Nanobody variants against the response regulator SirA

The target is SirA from Alteromonadaceae, possibly a single domain of it: MSHKIDARGLKCPMPLLKLKLAVKKCQSGDNISLLVSDPASSIDVRRWANKMGYIVDTVKIDQTQTQIFVQI

The starting nanobody, numbered sequentially along its chain, is: EVQLQESGGGLVQAGGSLRLSCAASGSISSIFTMGWYRQAPGKQREVVAVIYDNGMTLYVDSVKGRFTISRDNAKNTVYLQMNSLKPEDTAVYYCNVRLRGSGFEQEWGKGTLVTVSS

Predicted starting complex, target first:
Amino acid sequence: MSHKIDARGLKCPMPLLKLKLAVKKCQSGDNISLLVSDPASSIDVRRWANKMGYIVDTVKIDQTQTQIFVQI
Amino acid sequence: EVQLQESGGGLVQAGGSLRLSCAASGSISSIFTMGWYRQAPGKQREVVAVIYDNGMTLYVDSVKGRFTISRDNAKNTVYLQMNSLKPEDTAVYYCNVRLRGSGFEQEWGKGTLVTVSS
Repeated sequence: MSHKIDARGLKCPMPLLKLKLAVKKCQSGDNISLLVSDPASSIDVRRWANKMGYIVDTVKIDQTQTQIFVQI
Repeated sequence: EVQLQESGGGLVQAGGSLRLSCAASGSISSIFTMGWYRQAPGKQREVVAVIYDNGMTLYVDSVKGRFTISRDNAKNTVYLQMNSLKPEDTAVYYCNVRLRGSGFEQEWGKGTLVTVSS
């Protein structure tokens, strides 16, 4: 199962909150892609996902967009 | 595994158009995203456009309004329509897929050169 979250334009803590809500619907092995534009949110999301033990990969698109992949 | 076959590159004058194609074969049910990256001489590879398995799209800001990513599900093919081309679009364009599963494994095409002359 794959979840796609577009959180561009939202400020901390909203992108992380949206990610946490999506995780509640996930089973082990599920994928989430999260789009963010707020640099603080990118840091918060990666820190939280790493603390939870999820696999995380990030792709910086440009100065205003970052794509974050999380596997549960 | 997934194999990628790119086509459509070439030489074009500024203001012109090109359409890139990338056909995917193999274990295509594992594909999470398809897209295009590019690499200009002396620069790092950058994302150009991505299309997700649900049709959601993403573009780098410098190409918004000029480039359009689309896919033909029957052919497992992704397209990049490039309009209003500029010399700074000159690069090798690589087809990319990102796979579901551990580590978000990627597969890359061999690349197709796009040259935009002024």

Every structure and binding outcome here is a computational prediction, and none has been measured.

1. Would we regret ordering F32V+V50A+Y52F+R100Y? Binder F32 covers target S2, K4, N31, S33 and F69, V50 grazes target Q67, Y52 hydrogen-bonds to target S33 and Q67, and R100 to target S2. Probably, since predicted binding gets worse. V32 hardly reaches the target, A50 loses touch, and F52 has no hydroxyl to bond with. Y100's new bond to the target M1 backbone apparently cannot compensate.

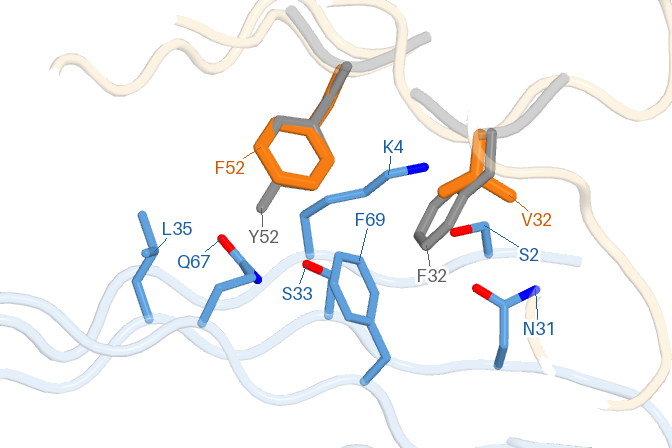
Y52F and F32V near target K4, S33, Q67 and F69, with old side chains gray, new ones orange and target residues blue. Each close-up shows one of several predicted models, with close polar atoms joined by dashes; the description keeps to bonds found in a majority of the models.

2. Is F32P+F104H expected to enhance or reduce affinity? Besides F32, it replaces binder F104, which lies against target N31, F69, V70 and Q71. It is expected to reduce it sharply, and no reliable complex emerges. Losing both phenyl rings around target F69 may strip away too much nonpolar contact.

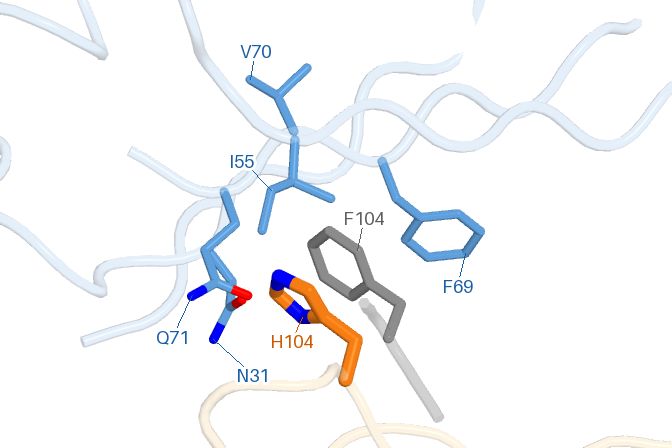
F104H overlaid on the earlier pose, near target N31, F69 and Q71.

3. If the incumbent, our best design so far, acquires Y52D+M56K+R98I+S102I, which way does binding move? Binder Y52 and M56 flank target K4, R98 forms a salt bridge with target D57, and the S102 backbone bonds to target Q71. Far downward, the prediction says, with no dependable placement. A lost salt bridge and a new lysine beside target K4 are both plausible causes.

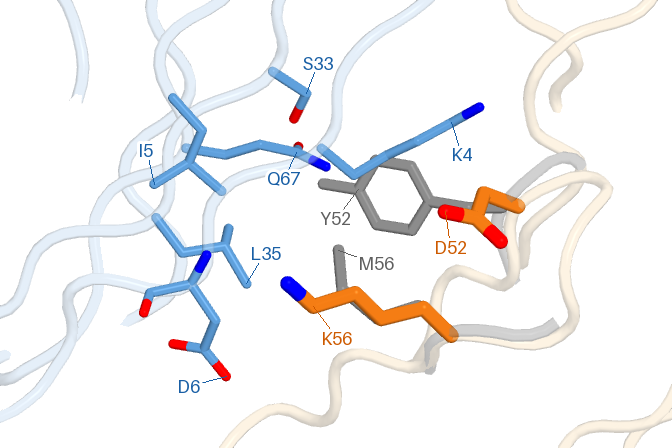
M56K and Y52D overlaid on the earlier pose, near target K4, S33 and Q67.

4. Is D53Y+R98Y+R100H+G103Y an order we would regret? Binder D53 and R98 pair with the opposite charges of target K4 and D57, R100 bonds to target S2, and G103 skims target I55 and Q71. Very likely, as predicted binding falls steeply and the docking becomes uncertain. Giving up both salt bridges could explain it.

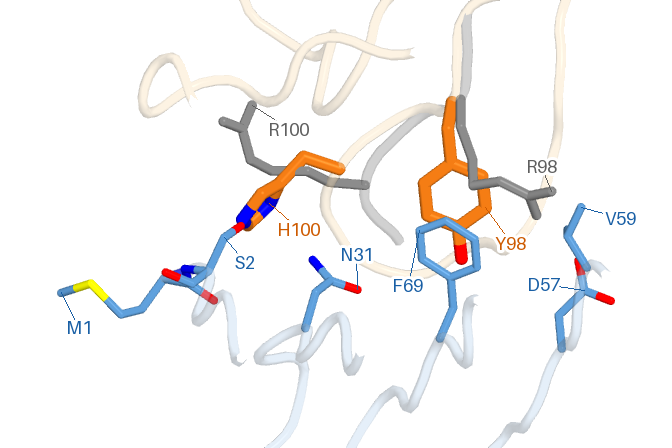
R98Y and R100H overlaid on the earlier pose, near target S2, N31 and D57.

5. Should F32L+Y59H+R98H+F104L strengthen or weaken affinity? Binder F32, R98 and F104 all touch target F69, while the Y59 backbone bonds to target Q65. It is expected to weaken it greatly, leaving no trustworthy arrangement. Leucine is nonpolar but lacks a ring's broad face, and mostly neutral histidine is probably a poor partner for target D57.

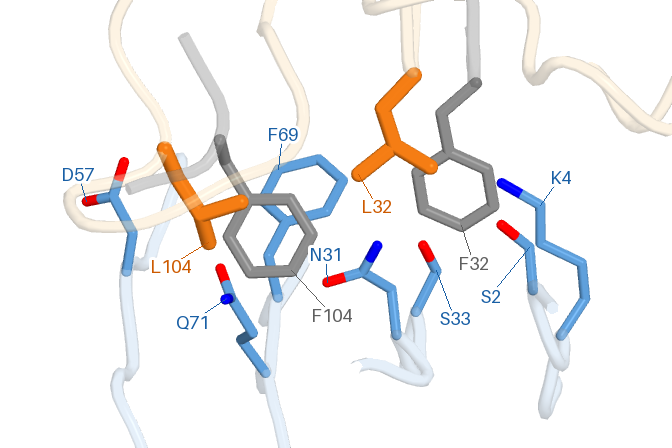
F104L and F32L near target K4, N31, F69 and Q71.

6. Suppose the incumbent gains R100L+F104N, giving up R100's bond to target S2 and F104's ring against target F69 and Q71. Where does binding go? Far upward, by prediction, and this variant becomes the incumbent. L100 rests on target N31, while N104 bonds to the backbone of target I55 and F69. Binder D53 now bonds to target S2, and F32 also reaches target I32. An amide plausibly suits the exposed backbone of these strands, though neither replacement can take the credit alone.

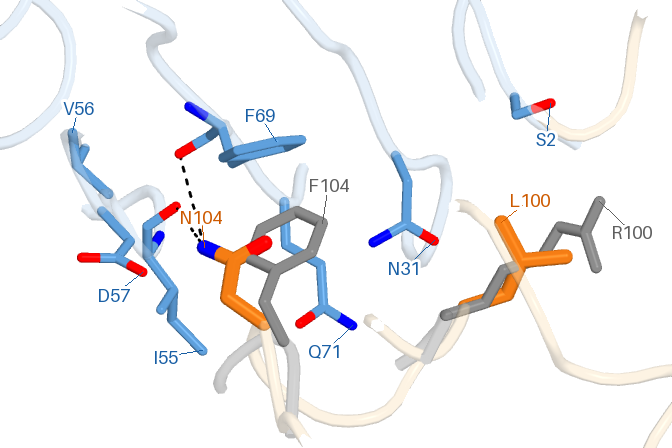
F104N and R100L near target N31, I55, D57 and F69.

7. Would we be sorry to order V50Q, where the binder's valine only brushes target Q67? No, predicted binding improves, and the replacement is carried forward. Q50 hydrogen-bonds to target Q67. The longer, polar side chain seems to turn a near miss into a useful partnership.

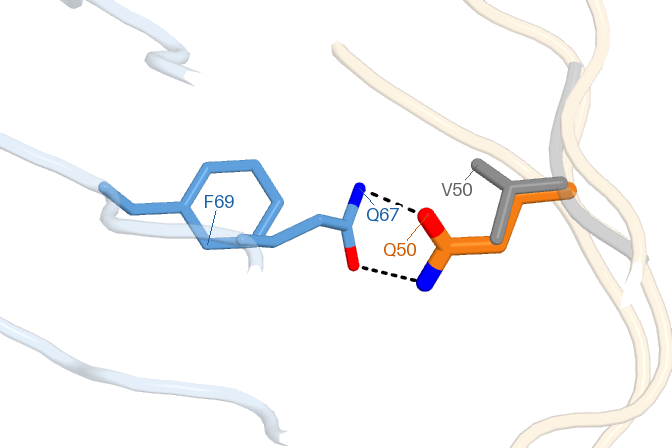
V50Q near target Q67 and F69.

8. Do we expect R98K+G101L to raise or lower affinity? Binder R98 bridges to target D57, and the G101 backbone bonds to target N31. We expect a large drop, with no convincing complex. Lysine keeps the charge but may miss arginine's geometry, or leucine may crowd the CDR3 loop.

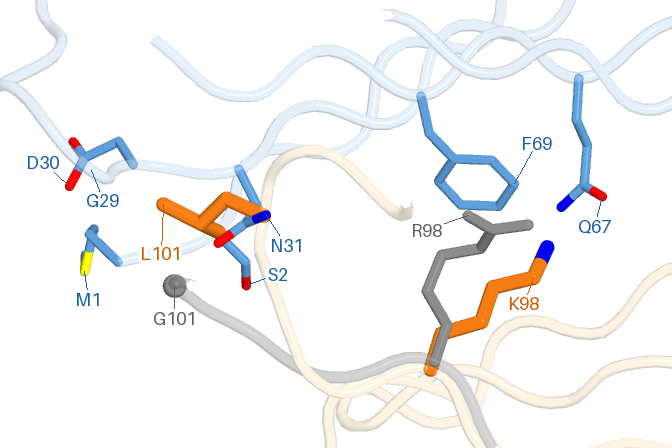
R98K and G101L overlaid on the earlier pose, near target D30, N31 and F69.

9. What direction would binding take with N54A+Y59T? Binder N54 leans on target K4, and Y59 meets target Q65 through its backbone. Steeply downward, in the model, which cannot settle on a placement. These modest contacts do not explain so large a loss.

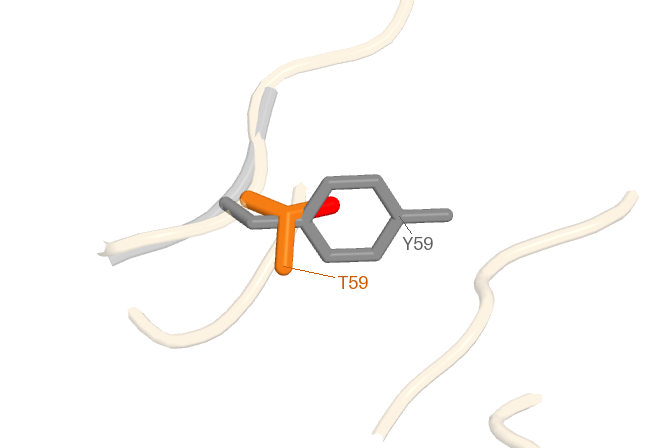
Y59T overlaid on the earlier pose, with no target residue close enough to draw.

10. Would F32Y be a regrettable order? It adds just a hydroxyl to the binder ring covering target S2, K4, N31, I32, S33 and F69. Very probably, because predicted binding is much worse. The pose shifts, and Y32 retains only target F69. With no other replacement involved, we can infer that this patch prefers the plain ring.

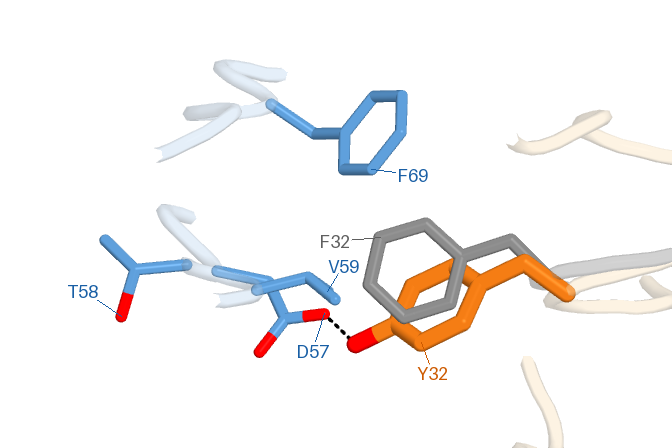
F32Y with the old binder laid onto the new pose, near target D57, T58, V59 and F69.

11. Is D53G+L58M+G103D+N104R likely to help or hurt affinity? Binder D53 engages target S2 and K4, L58 touches target L35, I61 and Q67, G103's backbone bonds to target Q71, and N104 bonds to the target's backbone. It is predicted to hurt badly, and the binding mode is unresolved. Losing the aspartate and the amide together may undo too many polar links.

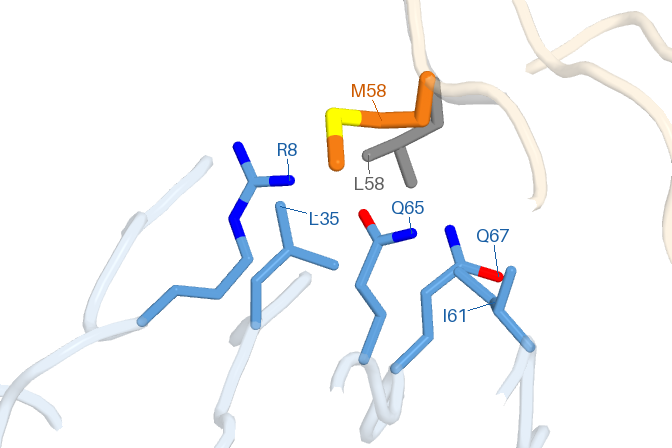
L58M overlaid on the earlier pose, near target L35, I61 and Q67.

12. Imagine the incumbent with F32Y+G103E, altering the ring over target S33 and F69 and the glycine bonded to target Q71. Which way does binding go? Far down, most likely, with no credible docking predicted. F32Y is costly by itself, so we learn little about the glutamate.

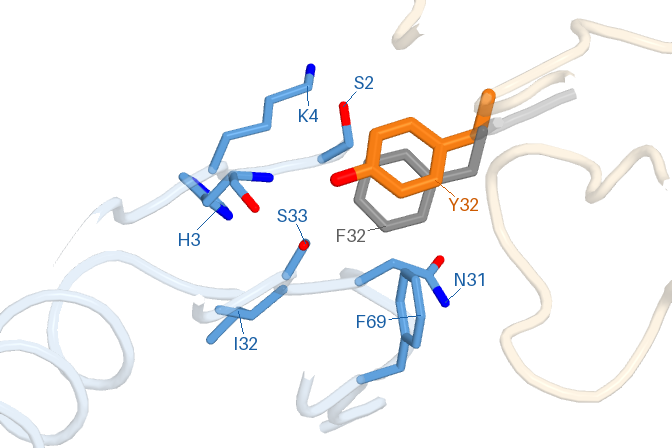
F32Y overlaid on the earlier pose, near target K4, N31, S33 and F69.

13. Would we regret G103Y, replacing the binder glycine whose backbone bonds to target Q71? Not really, as predicted binding is about unchanged, and the incumbent stays. Y103 lies against target I55, but the bond to target Q71 disappears, as does binder N104's bond to target I55. The gain and the losses seem to cancel.

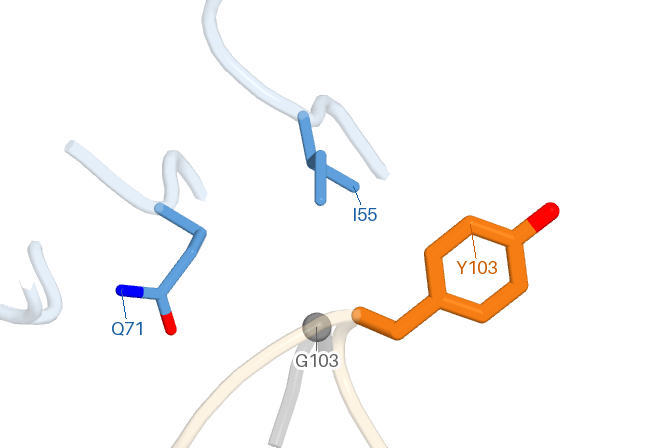
G103Y near target I55 and Q71.

14. Is T33V, at a binder residue touching target F69, expected to enhance or reduce affinity? Neither, and it is not kept. Valine is similar in shape and makes the same contact, which suggests that the threonine hydroxyl contributes little.

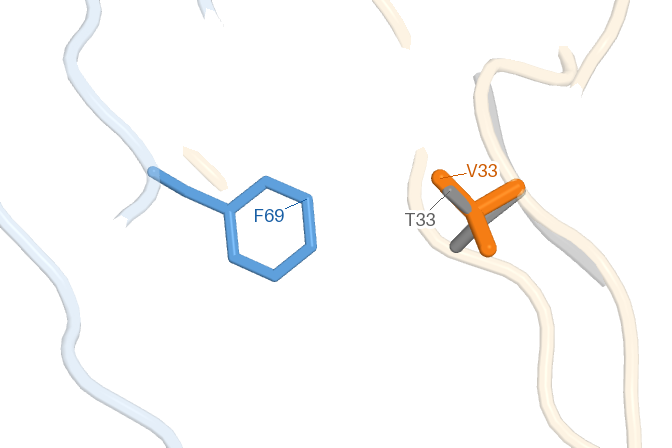
T33V beside target F69.

15. If we introduce L58F+Y59F+G101A+S102P, where does binding head? Binder L58 sits against target L35, I61 and Q67, the Y59 and G101 backbones bond to target Q65 and N31 respectively, and S102 grazes target Q71. Sharply downward, by prediction, without a reliable complex. A bulky ring at 58 or a stiff proline in CDR3 could be responsible.

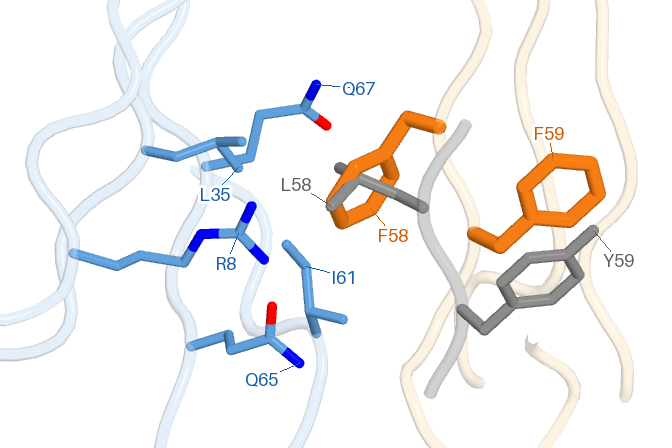
L58F and Y59F near target L35, I61, Q65 and Q67.

16. Is F32Y+N104F worth ordering? Binder F32 spans the patch from target S2 to F69, and N104 bonds to the backbone of target I55 and F69. Probably not, since predicted binding worsens, though less than with F32Y alone. This time Y32 stays on the patch and bonds to the backbone of target H3 and S33, so tyrosine can fit. F104 restores ring contacts, but the asparagine's bonds and binder G101's bond to target N31 are gone, which may outweigh the gains.

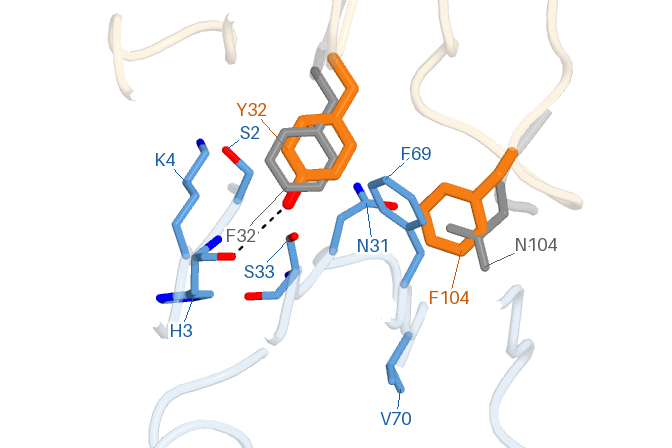
F32Y and N104F near target H3, N31, S33 and F69.

17. Should G101A+S102R+N104M+E105P raise or lower affinity? Binder G101 bonds to target N31, S102 skims target Q71, N104 bonds to the backbone of target I55 and F69, and E105 has no stable contact. It is expected to raise it, and this variant becomes the incumbent. The L100 and A101 backbones now bond to target Q71, and L100's also to target N31. R102 lies along target I55 and bonds to the target I72 backbone, while M104 spreads over target I55, V56, F69 and Q71. P105 makes no lasting contact but may stiffen the loop. The gain seems to come from a better-seated CDR3 as a whole.

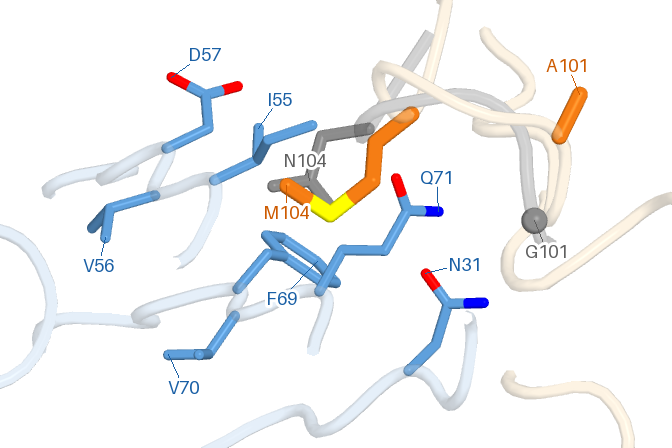
N104M and G101A near target I55, V56, F69 and Q71.

18. Were the incumbent to take on F32N+Y59E+L100F+R102V, how would binding move? Binder F32 covers its broad patch, the Y59 backbone bonds to target Q65, L100 engages target N31 and Q71, and R102 reaches target I55 and I72. Far downward, the model says. E59 and F100 keep their backbone bonds, and N32 bonds to target K4 and S33, but the ring's coverage is lost and V102 scarcely touches target Q71. Binder Y52 and D53 also lose their bonds to target S33 and S2. New polar links apparently cannot replace all that.

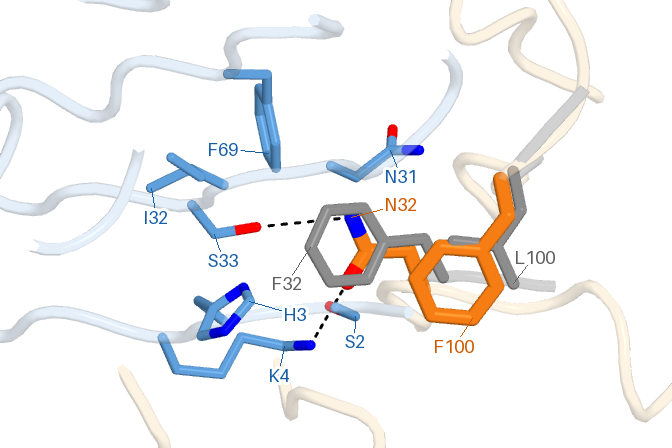
F32N and L100F near target S2, K4, N31 and S33.

19. Would we regret ordering T33V+Y52F? Binder T33 touches target F69, and Y52 bonds to target S33 and Q67. Probably, as predicted binding declines. V33 keeps its contact, and F52 still meets target K4 and S33 but forms no hydrogen bonds. Since T33V was neutral on an earlier incumbent, the missing tyrosine hydroxyl is the likelier cause.

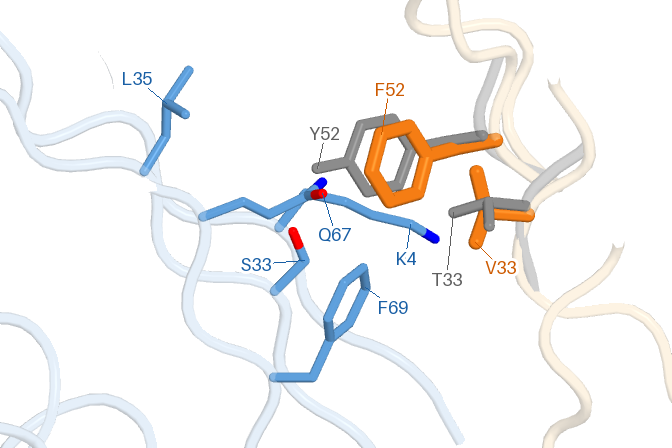
Y52F and T33V near target K4, S33, Q67 and F69.

The best design is variant 17, which carries V50Q+R100L+G101A+S102R+F104M+E105P and is predicted to bind far better than the start: EVQLQESGGGLVQAGGSLRLSCAASGSISSIFTMGWYRQAPGKQREVVAQIYDNGMTLYVDSVKGRFTISRDNAKNTVYLQMNSLKPEDTAVYYCNVRLLARGMPQEWGKGTLVTVSS

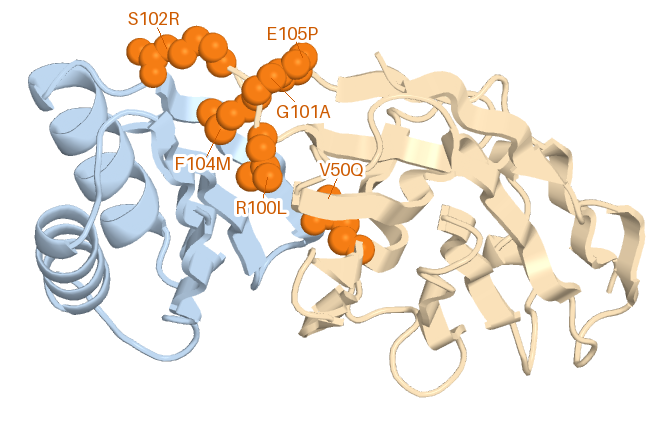
The final complex, with the target pale blue, the binder pale orange and side chains that differ from the start as orange spheres.

What does SirA want from a binder? The predictions favor phenylalanine at binder position 32, covering the target's strands around S33 and F69. They favor hydrogen-bonding side chains facing target Q67, namely glutamine at 50 and tyrosine at 52. Binder D53 and R98 supply complementary charges for target K4 and D57, and L58 meets the nonpolar target L35 and I61, although these are only ever replaced alongside other residues.

In CDR3, the predictions favor a loop whose backbone bonds to target N31 and Q71, with leucine at 100, alanine at 101, arginine at 102 and methionine at 104, best taken as a set with P105. Asparagine at 104 also serves in an earlier incumbent, while valine at 33 and tyrosine at 103 make little predicted difference. The changes to avoid are replacing F32, even with tyrosine, removing the Y52 hydroxyl and, less certainly, disturbing either salt bridge or binder Y59.